A glutamate stands among the leucines of a helix in the target, a plasmid stabilization system protein, placing a negative charge beside a nonpolar patch. A further helical surface and the N-terminal strand complete the site, which a nanobody approaches with its CDR1 and CDR3 loops. Every structure and binding outcome here is a prediction, with no measurement behind it.

The target sequence is MKVFLSELAETKLLKLCEYLSENWNLKTRDKFITKLTEKIKQISIEPNSCQKSSEFDNLYKCVVTKQTSFFYRIKEEKKEIEIITIFDTRQHPEKLKKDID

The starting nanobody is QLQLQESGPGLVKPSETLSLTCTVSGGSISSDLHYWSWIRQPPGKGLEWIGHISYSGSANYNPSLENRVTISVDTSKNQFSLKLSSVTAADTAVYYCARSFAFLADVGGYRYRGQGTLVTVSS

The predicted pose of the binder on its target:
């Protein structure tokens, strides 16, 4: 199944990569990218393999690291997966609602 | 906001070289997270990947086109370019330049692409 990033998810990904490289190092950034790539490959093969949200319709949460998850929806008609946002798991859930809605 | 704009001749004679430039604005072409890509859509057909280039000049091409394609980058002008030699009517298409992630090659879509430019190959 094809995986796409929303504009919001792409913006957040680039900002997170910049943060990791500037505030940690390139090795830390590259480890995150490797884990993210593995999770994206996983859902492309098994779209229902991450945890389904009880709060939002047709939304799945995939944990990448202790600090970072992404949220996605399956577009069955188009056989596509859209990553809606990338989210720091320590942030208040209300901020997530703004990304989803 | 990042924008990409194609420029170049809209009409090319058979056997000549198609030449296009993509100007990137609202962001830097110098990014180790991205590839800079050329894609095309022939009339009534799907998108075809032509190739891509990193800002350091490392290029990869669609094997079906690689003997006729050169992609170049000019970081000082924030531009990259396409040359496709020995064109035929089969090369008539809408040509798009695009940005993609270097590490997510299997992630579909070209969200950041130009509006496209029609190039017609005709005598």
């Amino acid at each position: 199944m094809k995986v796409f990033l929303s504009e919001l998810a792409e913006t957040k990904l680039l900002k997170l990569c910049e943060y990791l490289s500037e505030n940690w190092n390139l090795k830390t950034r590259d480890k995150f990218i490797t884990k993210l790539t593995e999770k994206i490959k996983q859902i492309s093969i098994e779209p229902n393999s991450c945890q389904k949200s009880s709060e939002f319709d047709n939304l799945y949460k995939c944990v990448v690291t202790k600090q970072t998850s992404f949220f996605y929806r399956i577009k069955e008609e188009k056989k596509e997966i859209e990553i809606i946002t990338i989210f720091d798991t320590r942030q208040h859930p209300e901020k997530l609602k703004k990304d989803i809605d | 906001q990042l924008q990409l704009q194609e420029s170049g001749p809209g009409l090319v004679k058979p056997s000549e070289t198609l030449s296009l430039t993509c100007t990137v604005s609202g962001g830097s072409i110098s990014s180790d997270l991205h590839y800079w890509s050329w894609i095309r859509q022939p009339p009534g057909k799907g998108l075809e990947w032509i190739g891509h280039i990193s800002y350091s000049g490392s290029a990869n091409y669609n094997p079906s086109l690689e003997n006729r394609v050169t992609i170049s980058v000019d970081t000082s002008k924030n531009q990259f370019s396409l040359k496709l030699s020995s064109v035929t009517a089969a090369d008539t298409a809408v040509y798009y330049c695009a940005r993609s992630f270097a590490f997510l090659a299997d992630v579909g879509g070209y969200r950041y692409r130009g509006q496209g430019t029609l190039v017609t190959v005709s005598s």

Numbering is sequential along each chain and follows no antibody scheme. The glutamate is target E10, which forms salt bridges with binder R99 and R111 and lies against binder F101 and Y112, all in CDR3. From CDR1, D32 pairs with target R29. Each design is built on the best one so far, called the template, and compared with it.

The first design combines L33W and H34F in CDR1 with F101A and G108Y in CDR3, and predicted affinity falls sharply. In the template, binder L33 rests on target C17, H34 on target L14, and F101 across target E10, L13 and L14, while G108 makes a backbone hydrogen bond to target V3. The altered nanobody cannot be placed reliably, so its contacts are unknown. Crowding by tryptophan and loss of the F101 ring are plausible causes, but no single replacement can be blamed.

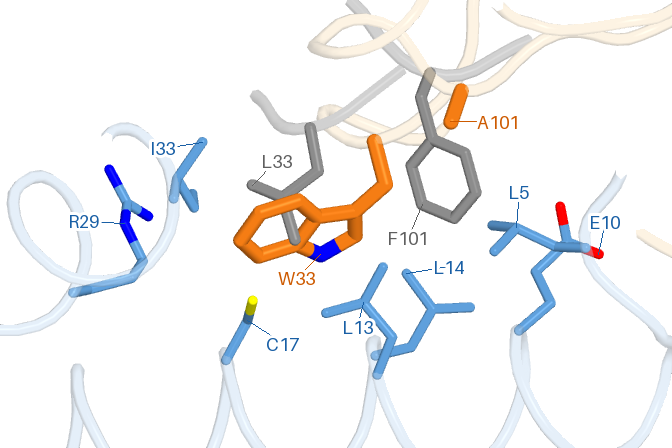
L33W and F101A near target E10, L13, L14 and C17, with old side chains in gray, new ones in orange and target residues in blue. Dashes in these pictures mark polar contacts in a single prediction; only those that persist from model to model count as bonds in the text.

R111F, in CDR3, leaves predicted affinity about where it was and is not kept. The arginine bonds to the backbone of target L5, lies along S6 and E7, and pairs with E10. Phenylalanine simply rests against E10, and binder Y112 loses its own contact there. Either the ring compensates for the polar interactions, or they yield little net gain once the cost of shedding water is paid.

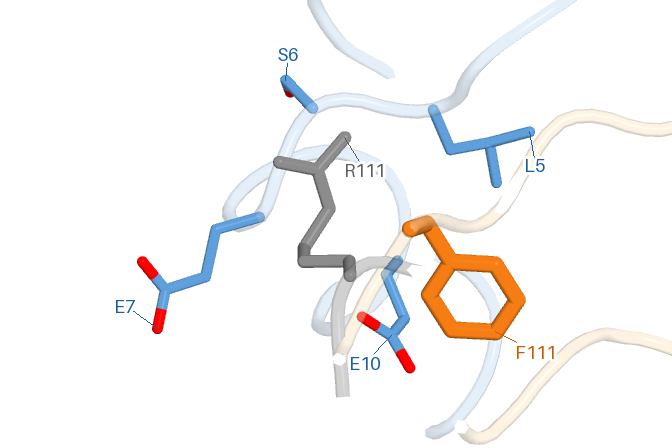
R111F beside target L5, S6, E7 and E10.

The CDR3 replacement F103R is expected to hurt, so the template stands. Phenylalanine lies against target L13 and I33, whereas arginine keeps I33, gives up L13 and adds a hydrogen bond to target T34. That bond is apparently poor payment for bringing a charge to a nonpolar surface that an aromatic ring covers well.

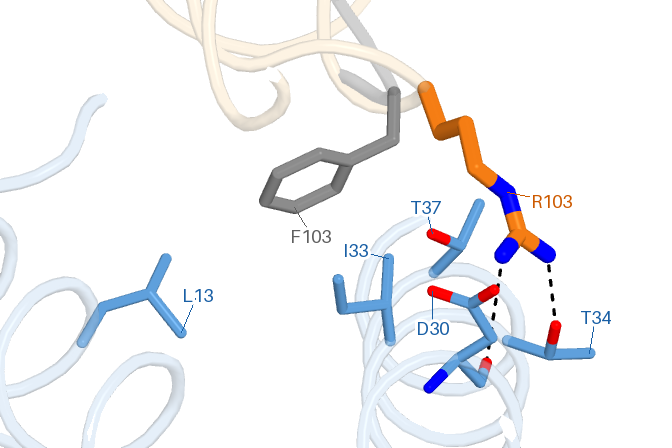
F103R with target L13, I33 and T34.

With L33Q in CDR1, the nanobody is far less likely to bind, by the model, and the design is set aside. Leucine sits against target C17; with glutamine, no dependable arrangement of the complex emerges. The two side chains are broadly similar in size, which suggests that polarity is the difficulty: an amide needs hydrogen bond partners that a nonpolar contact cannot supply.

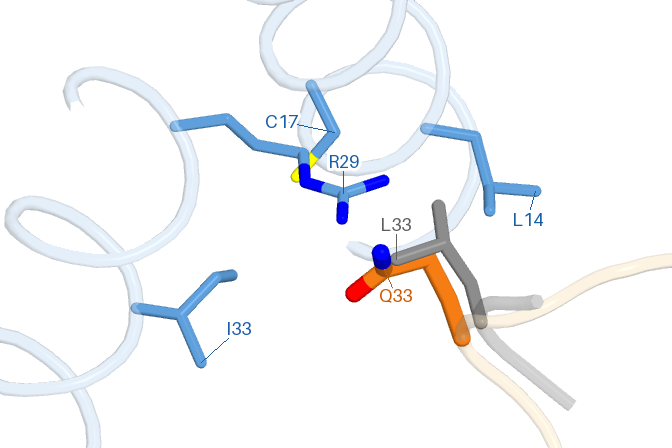
L33Q among target L14, C17, R29 and I33.

G108I, in CDR3, is predicted to make little difference, and the glycine stays. Its backbone hydrogen bond with target V3 gives way to packing between isoleucine and the same valine. One interaction may roughly offset the other, so this position does not appear to require glycine.

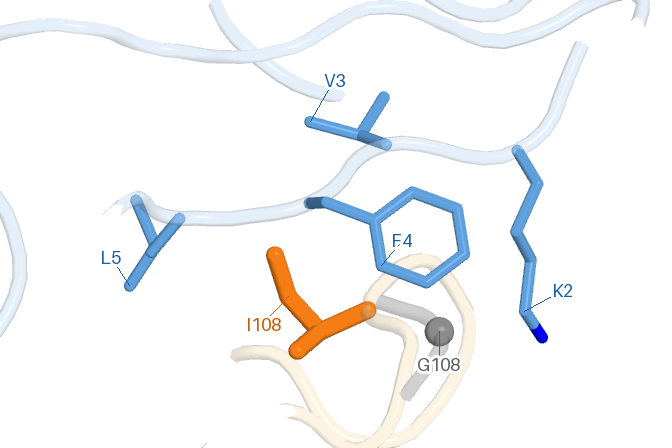
G108I alongside target K2, V3, F4 and L5.

Near the end of CDR3, Y112P is predicted to stabilize the complex, and this design becomes the template. Tyrosine leans on target E10, while proline has no lasting contact with the target. The gains come elsewhere: binder L33 reaches target R29, binder V107 meets target K41, and binder R111 exchanges target S6 for F4. Because proline restricts the backbone, it may help by shaping the loop and repositioning other residues.

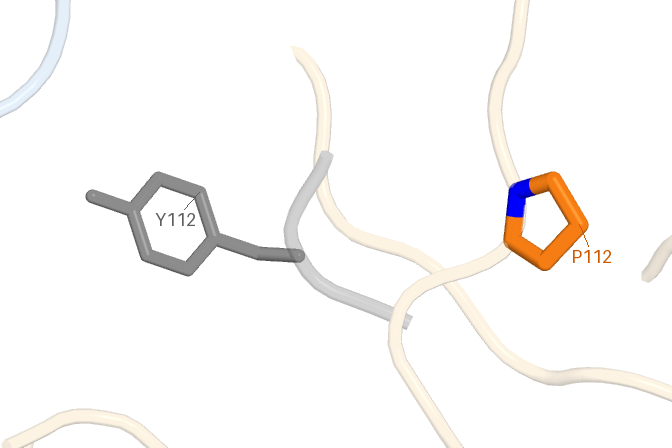
Y112P, with the old binder laid onto the new pose and no target residue close enough to be drawn.

Predicted affinity falls with V107D in CDR3, and the valine is retained. In the template it touches target K41 and S44 while its backbone bonds to that of target V3. Aspartate loses this arrangement and only grazes target K2 and K41. An acid near lysines might look attractive, but no salt bridge forms, and the short carboxylate probably prefers to remain in water.

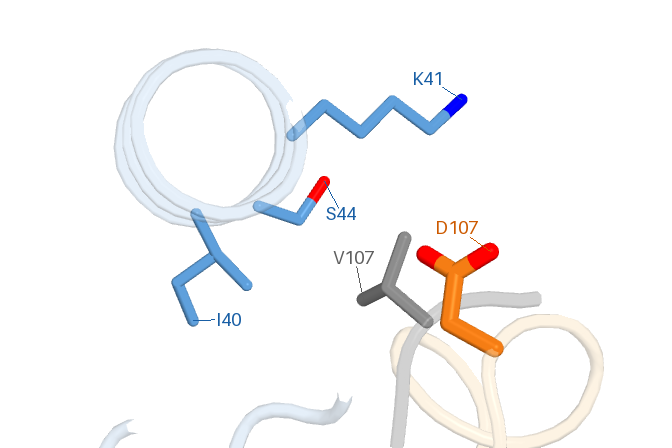
V107D near target I40, K41 and S44.

The next design joins H34F in CDR1 to F103L, Y110F and the reversion P112Y in CDR3. Together they are expected to hurt, and the set is dropped. Binder position 34 still meets target L14, and position 110 still brushes target F4. Where F103 spans target L13, I33 and L36, leucine reaches only I33. The restored tyrosine hydrogen bonds to target E10, and some packing appears on target V3 and L5, but binder G109 loses its backbone bond to V3, and the contacts of binder L33 with target R29 and binder R111 with target F4 disappear. The smaller leucine and the missing proline are both reasonable suspects.

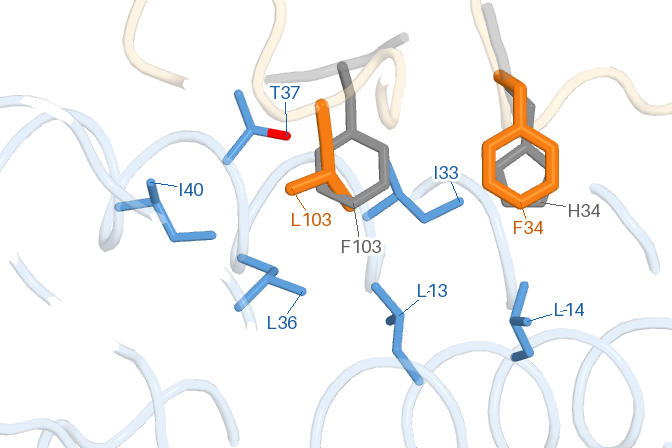
F103L and H34F with target L13, L14, I33 and L36.

Made alone, H34F raises predicted affinity and enters the template. Histidine and phenylalanine both lie against target L14, so the contacts themselves do not explain the gain. A wholly nonpolar ring is presumably a better partner for leucine, and cheaper to remove from water. The previous design thus shows how a useful replacement can be hidden by its companions.

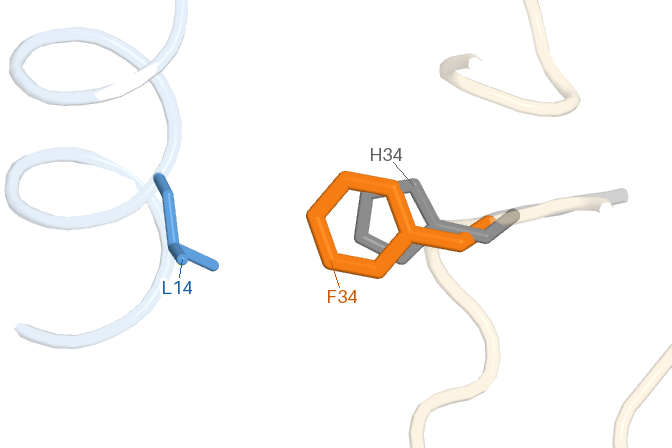
H34F next to target L14.

R111N, in CDR3, is predicted to destabilize the complex and is not adopted. In the current template the arginine lies on target F4 and forms a salt bridge with target E82, although it also approaches the positive charge of target K75. Asparagine makes only glancing contact with target F4 and L5. It seems too short to preserve the packing, and it has no charge for the salt bridge.

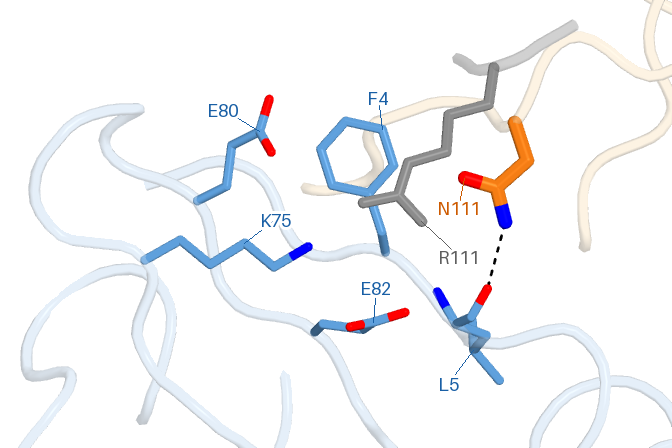
R111N with target F4, L5, K75 and E82.

A design carrying R99W, D106L, G108R and G109R, all in CDR3, is less likely to bind, by the model, and the template is unchanged. Tryptophan trades the salt bridge with target E10 for packing on target L14, leucine settles against target K41, and position 108 remains marginal. Binder R109 lies on target F4 without the glycine's backbone bond to V3. The whole nanobody shifts, and its V107 also loses a backbone bond to V3. The new packing may be too little to repay these polar losses, though the individual effects cannot be separated.

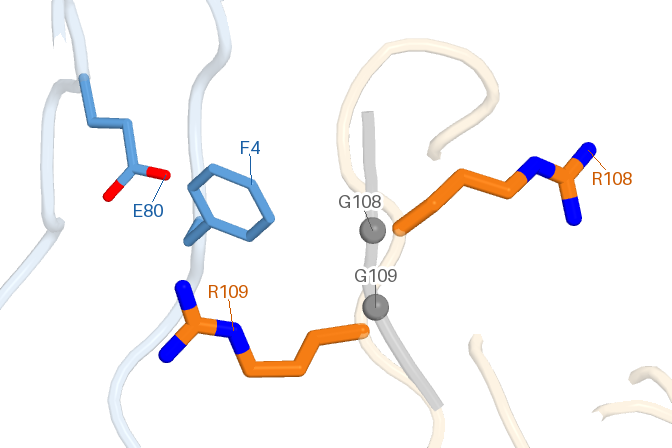
G109R and G108R near target F4 and E80, with the old binder laid onto the new pose.

Y110T, in CDR3, is expected neither to help nor to hurt, and tyrosine remains. Both side chains merely skim target F4. With so little contact at stake, exchanging a large ring for a small polar group probably costs the interface almost nothing.

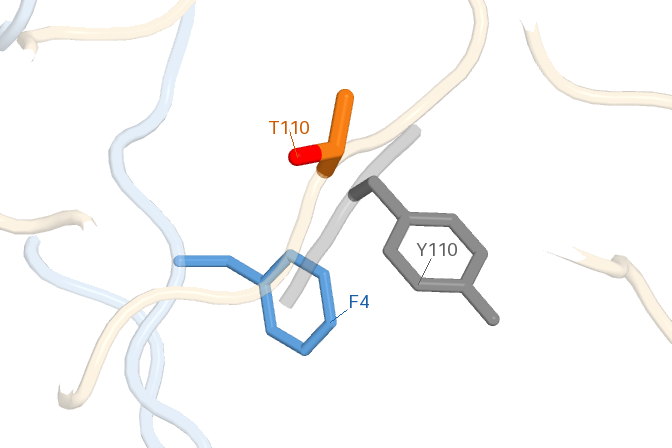
Y110T beside target F4.

With R111I in CDR3, predicted affinity falls, and the template keeps its arginine. Isoleucine preserves the packing on target F4 and removes the charge near K75, but forfeits the salt bridge to E82. Packing alone seems insufficient in this setting. The earlier tolerance of phenylalanine comes from a different template, in which the ring rests on target E10 instead.

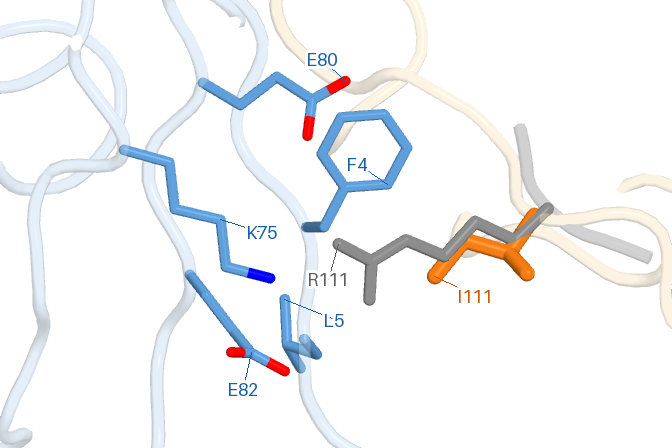
R111I among target F4, L5, K75 and E82.

V107Y, in CDR3, leaves the nanobody about as likely to bind, by the model, and is not carried forward. Tyrosine retains the backbone bond to target V3 and covers target T37, I40 and K41, where valine covers K41 and S44. Binder L104 gains target L5, but binder G109 loses its bond to V3, so gains and losses may cancel. Set beside the aspartate result, this suggests that position 107 accepts different sizes provided the side chain can pack.

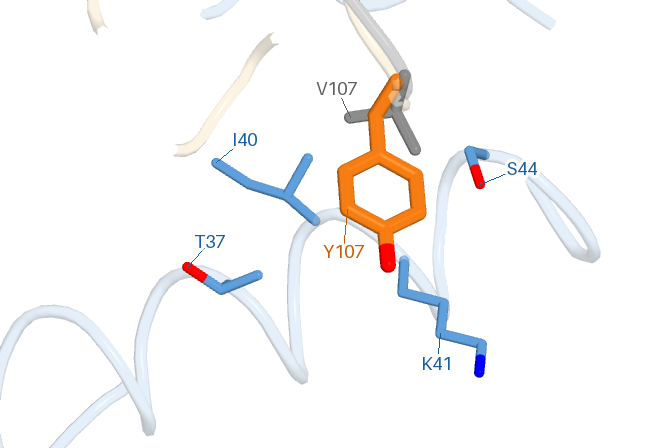
V107Y with target T37, I40, K41 and S44.

The CDR3 replacements A105E, D106P, R111Q and P112Q are together expected to help, and all four pass into the template. Binder Q111 gives up target F4 and E82, leaves the repulsion of K75 behind, packs against L5, and hydrogen bonds to both the L5 backbone and E10. Binder Q112 also bonds to E10, where proline had no steady partner. Binder P106 turns a faint contact with target K2 into a backbone hydrogen bond, and E105 just reaches target K41.

There are losses too: binder L33 leaves target R29, F103 leaves target L13, and binder R113 loses a salt bridge to E10. The paired amides may suit the glutamate especially well, and the new proline may steady the loop, but no replacement here is tested alone.

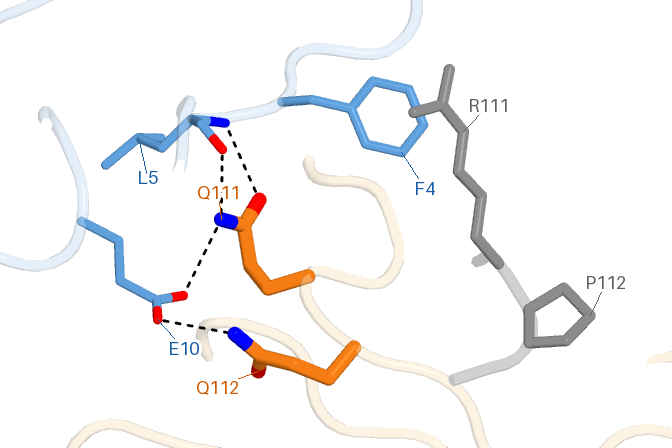
R111Q and P112Q near target F4, L5 and E10, with the old binder laid onto the new pose.

G109K, in CDR3, is predicted to destabilize the complex severely and is rejected. Glycine pairs its backbone with that of target V3. Lysine loses that bond, lies on target F4 and brings its charge close to target K75. Although binder L33 and F103 recover their earlier contacts, binder R99, F101 and L104 part from target E10, L5 and I40, respectively. Both long, basic side chains tried at 109 accompany loss of the backbone bond, suggesting that glycine allows a close approach to the strand.

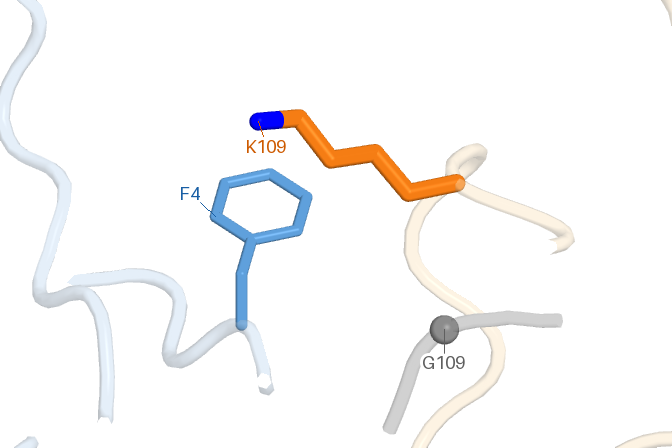
G109K next to target F4.

The best design overall carries H34F, A105E, D106P, R111Q and Y112Q relative to the start. Its predicted affinity is far higher, and its interface is modelled with confidence.

Its sequence is QLQLQESGPGLVKPSETLSLTCTVSGGSISSDLFYWSWIRQPPGKGLEWIGHISYSGSANYNPSLENRVTISVDTSKNQFSLKLSSVTAADTAVYYCARSFAFLEPVGGYQQRGQGTLVTVSS

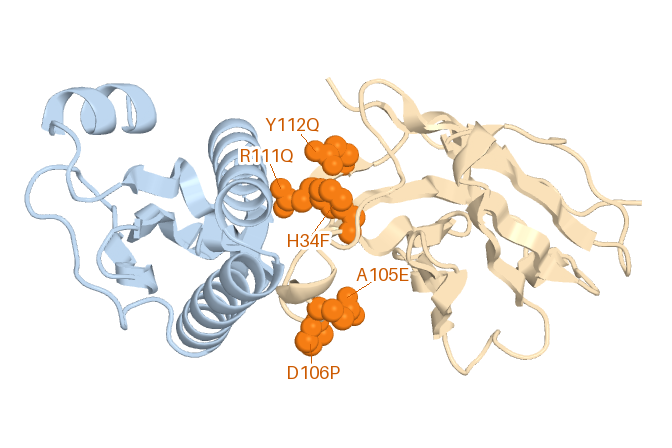
The whole final complex, with the target in pale blue, the binder in pale orange and side chains that differ from the start as orange spheres.

The predictions favor a binder that covers the target's helices with nonpolar side chains: leucine at 33 against target C17, phenylalanines at 34, 101 and 103 over target L13, L14 and I33, and leucine at 104 against target I40. They favor polar partners around target E10, supplied by binder R99, Q111 and Q112, though the evidence for these comes from combined replacements. Binder D32, never varied, pairs with target R29. Along the strand, the preferred loop bonds through its backbone to target V3, with a side chain that packs at 107 and glycine at 109, while 108 and 110 appear more forgiving.

The choices to avoid in the binder, by the model, are a polar amide at 33, a positive charge at 103 or 109, an acid at 107, and asparagine or isoleucine at 111.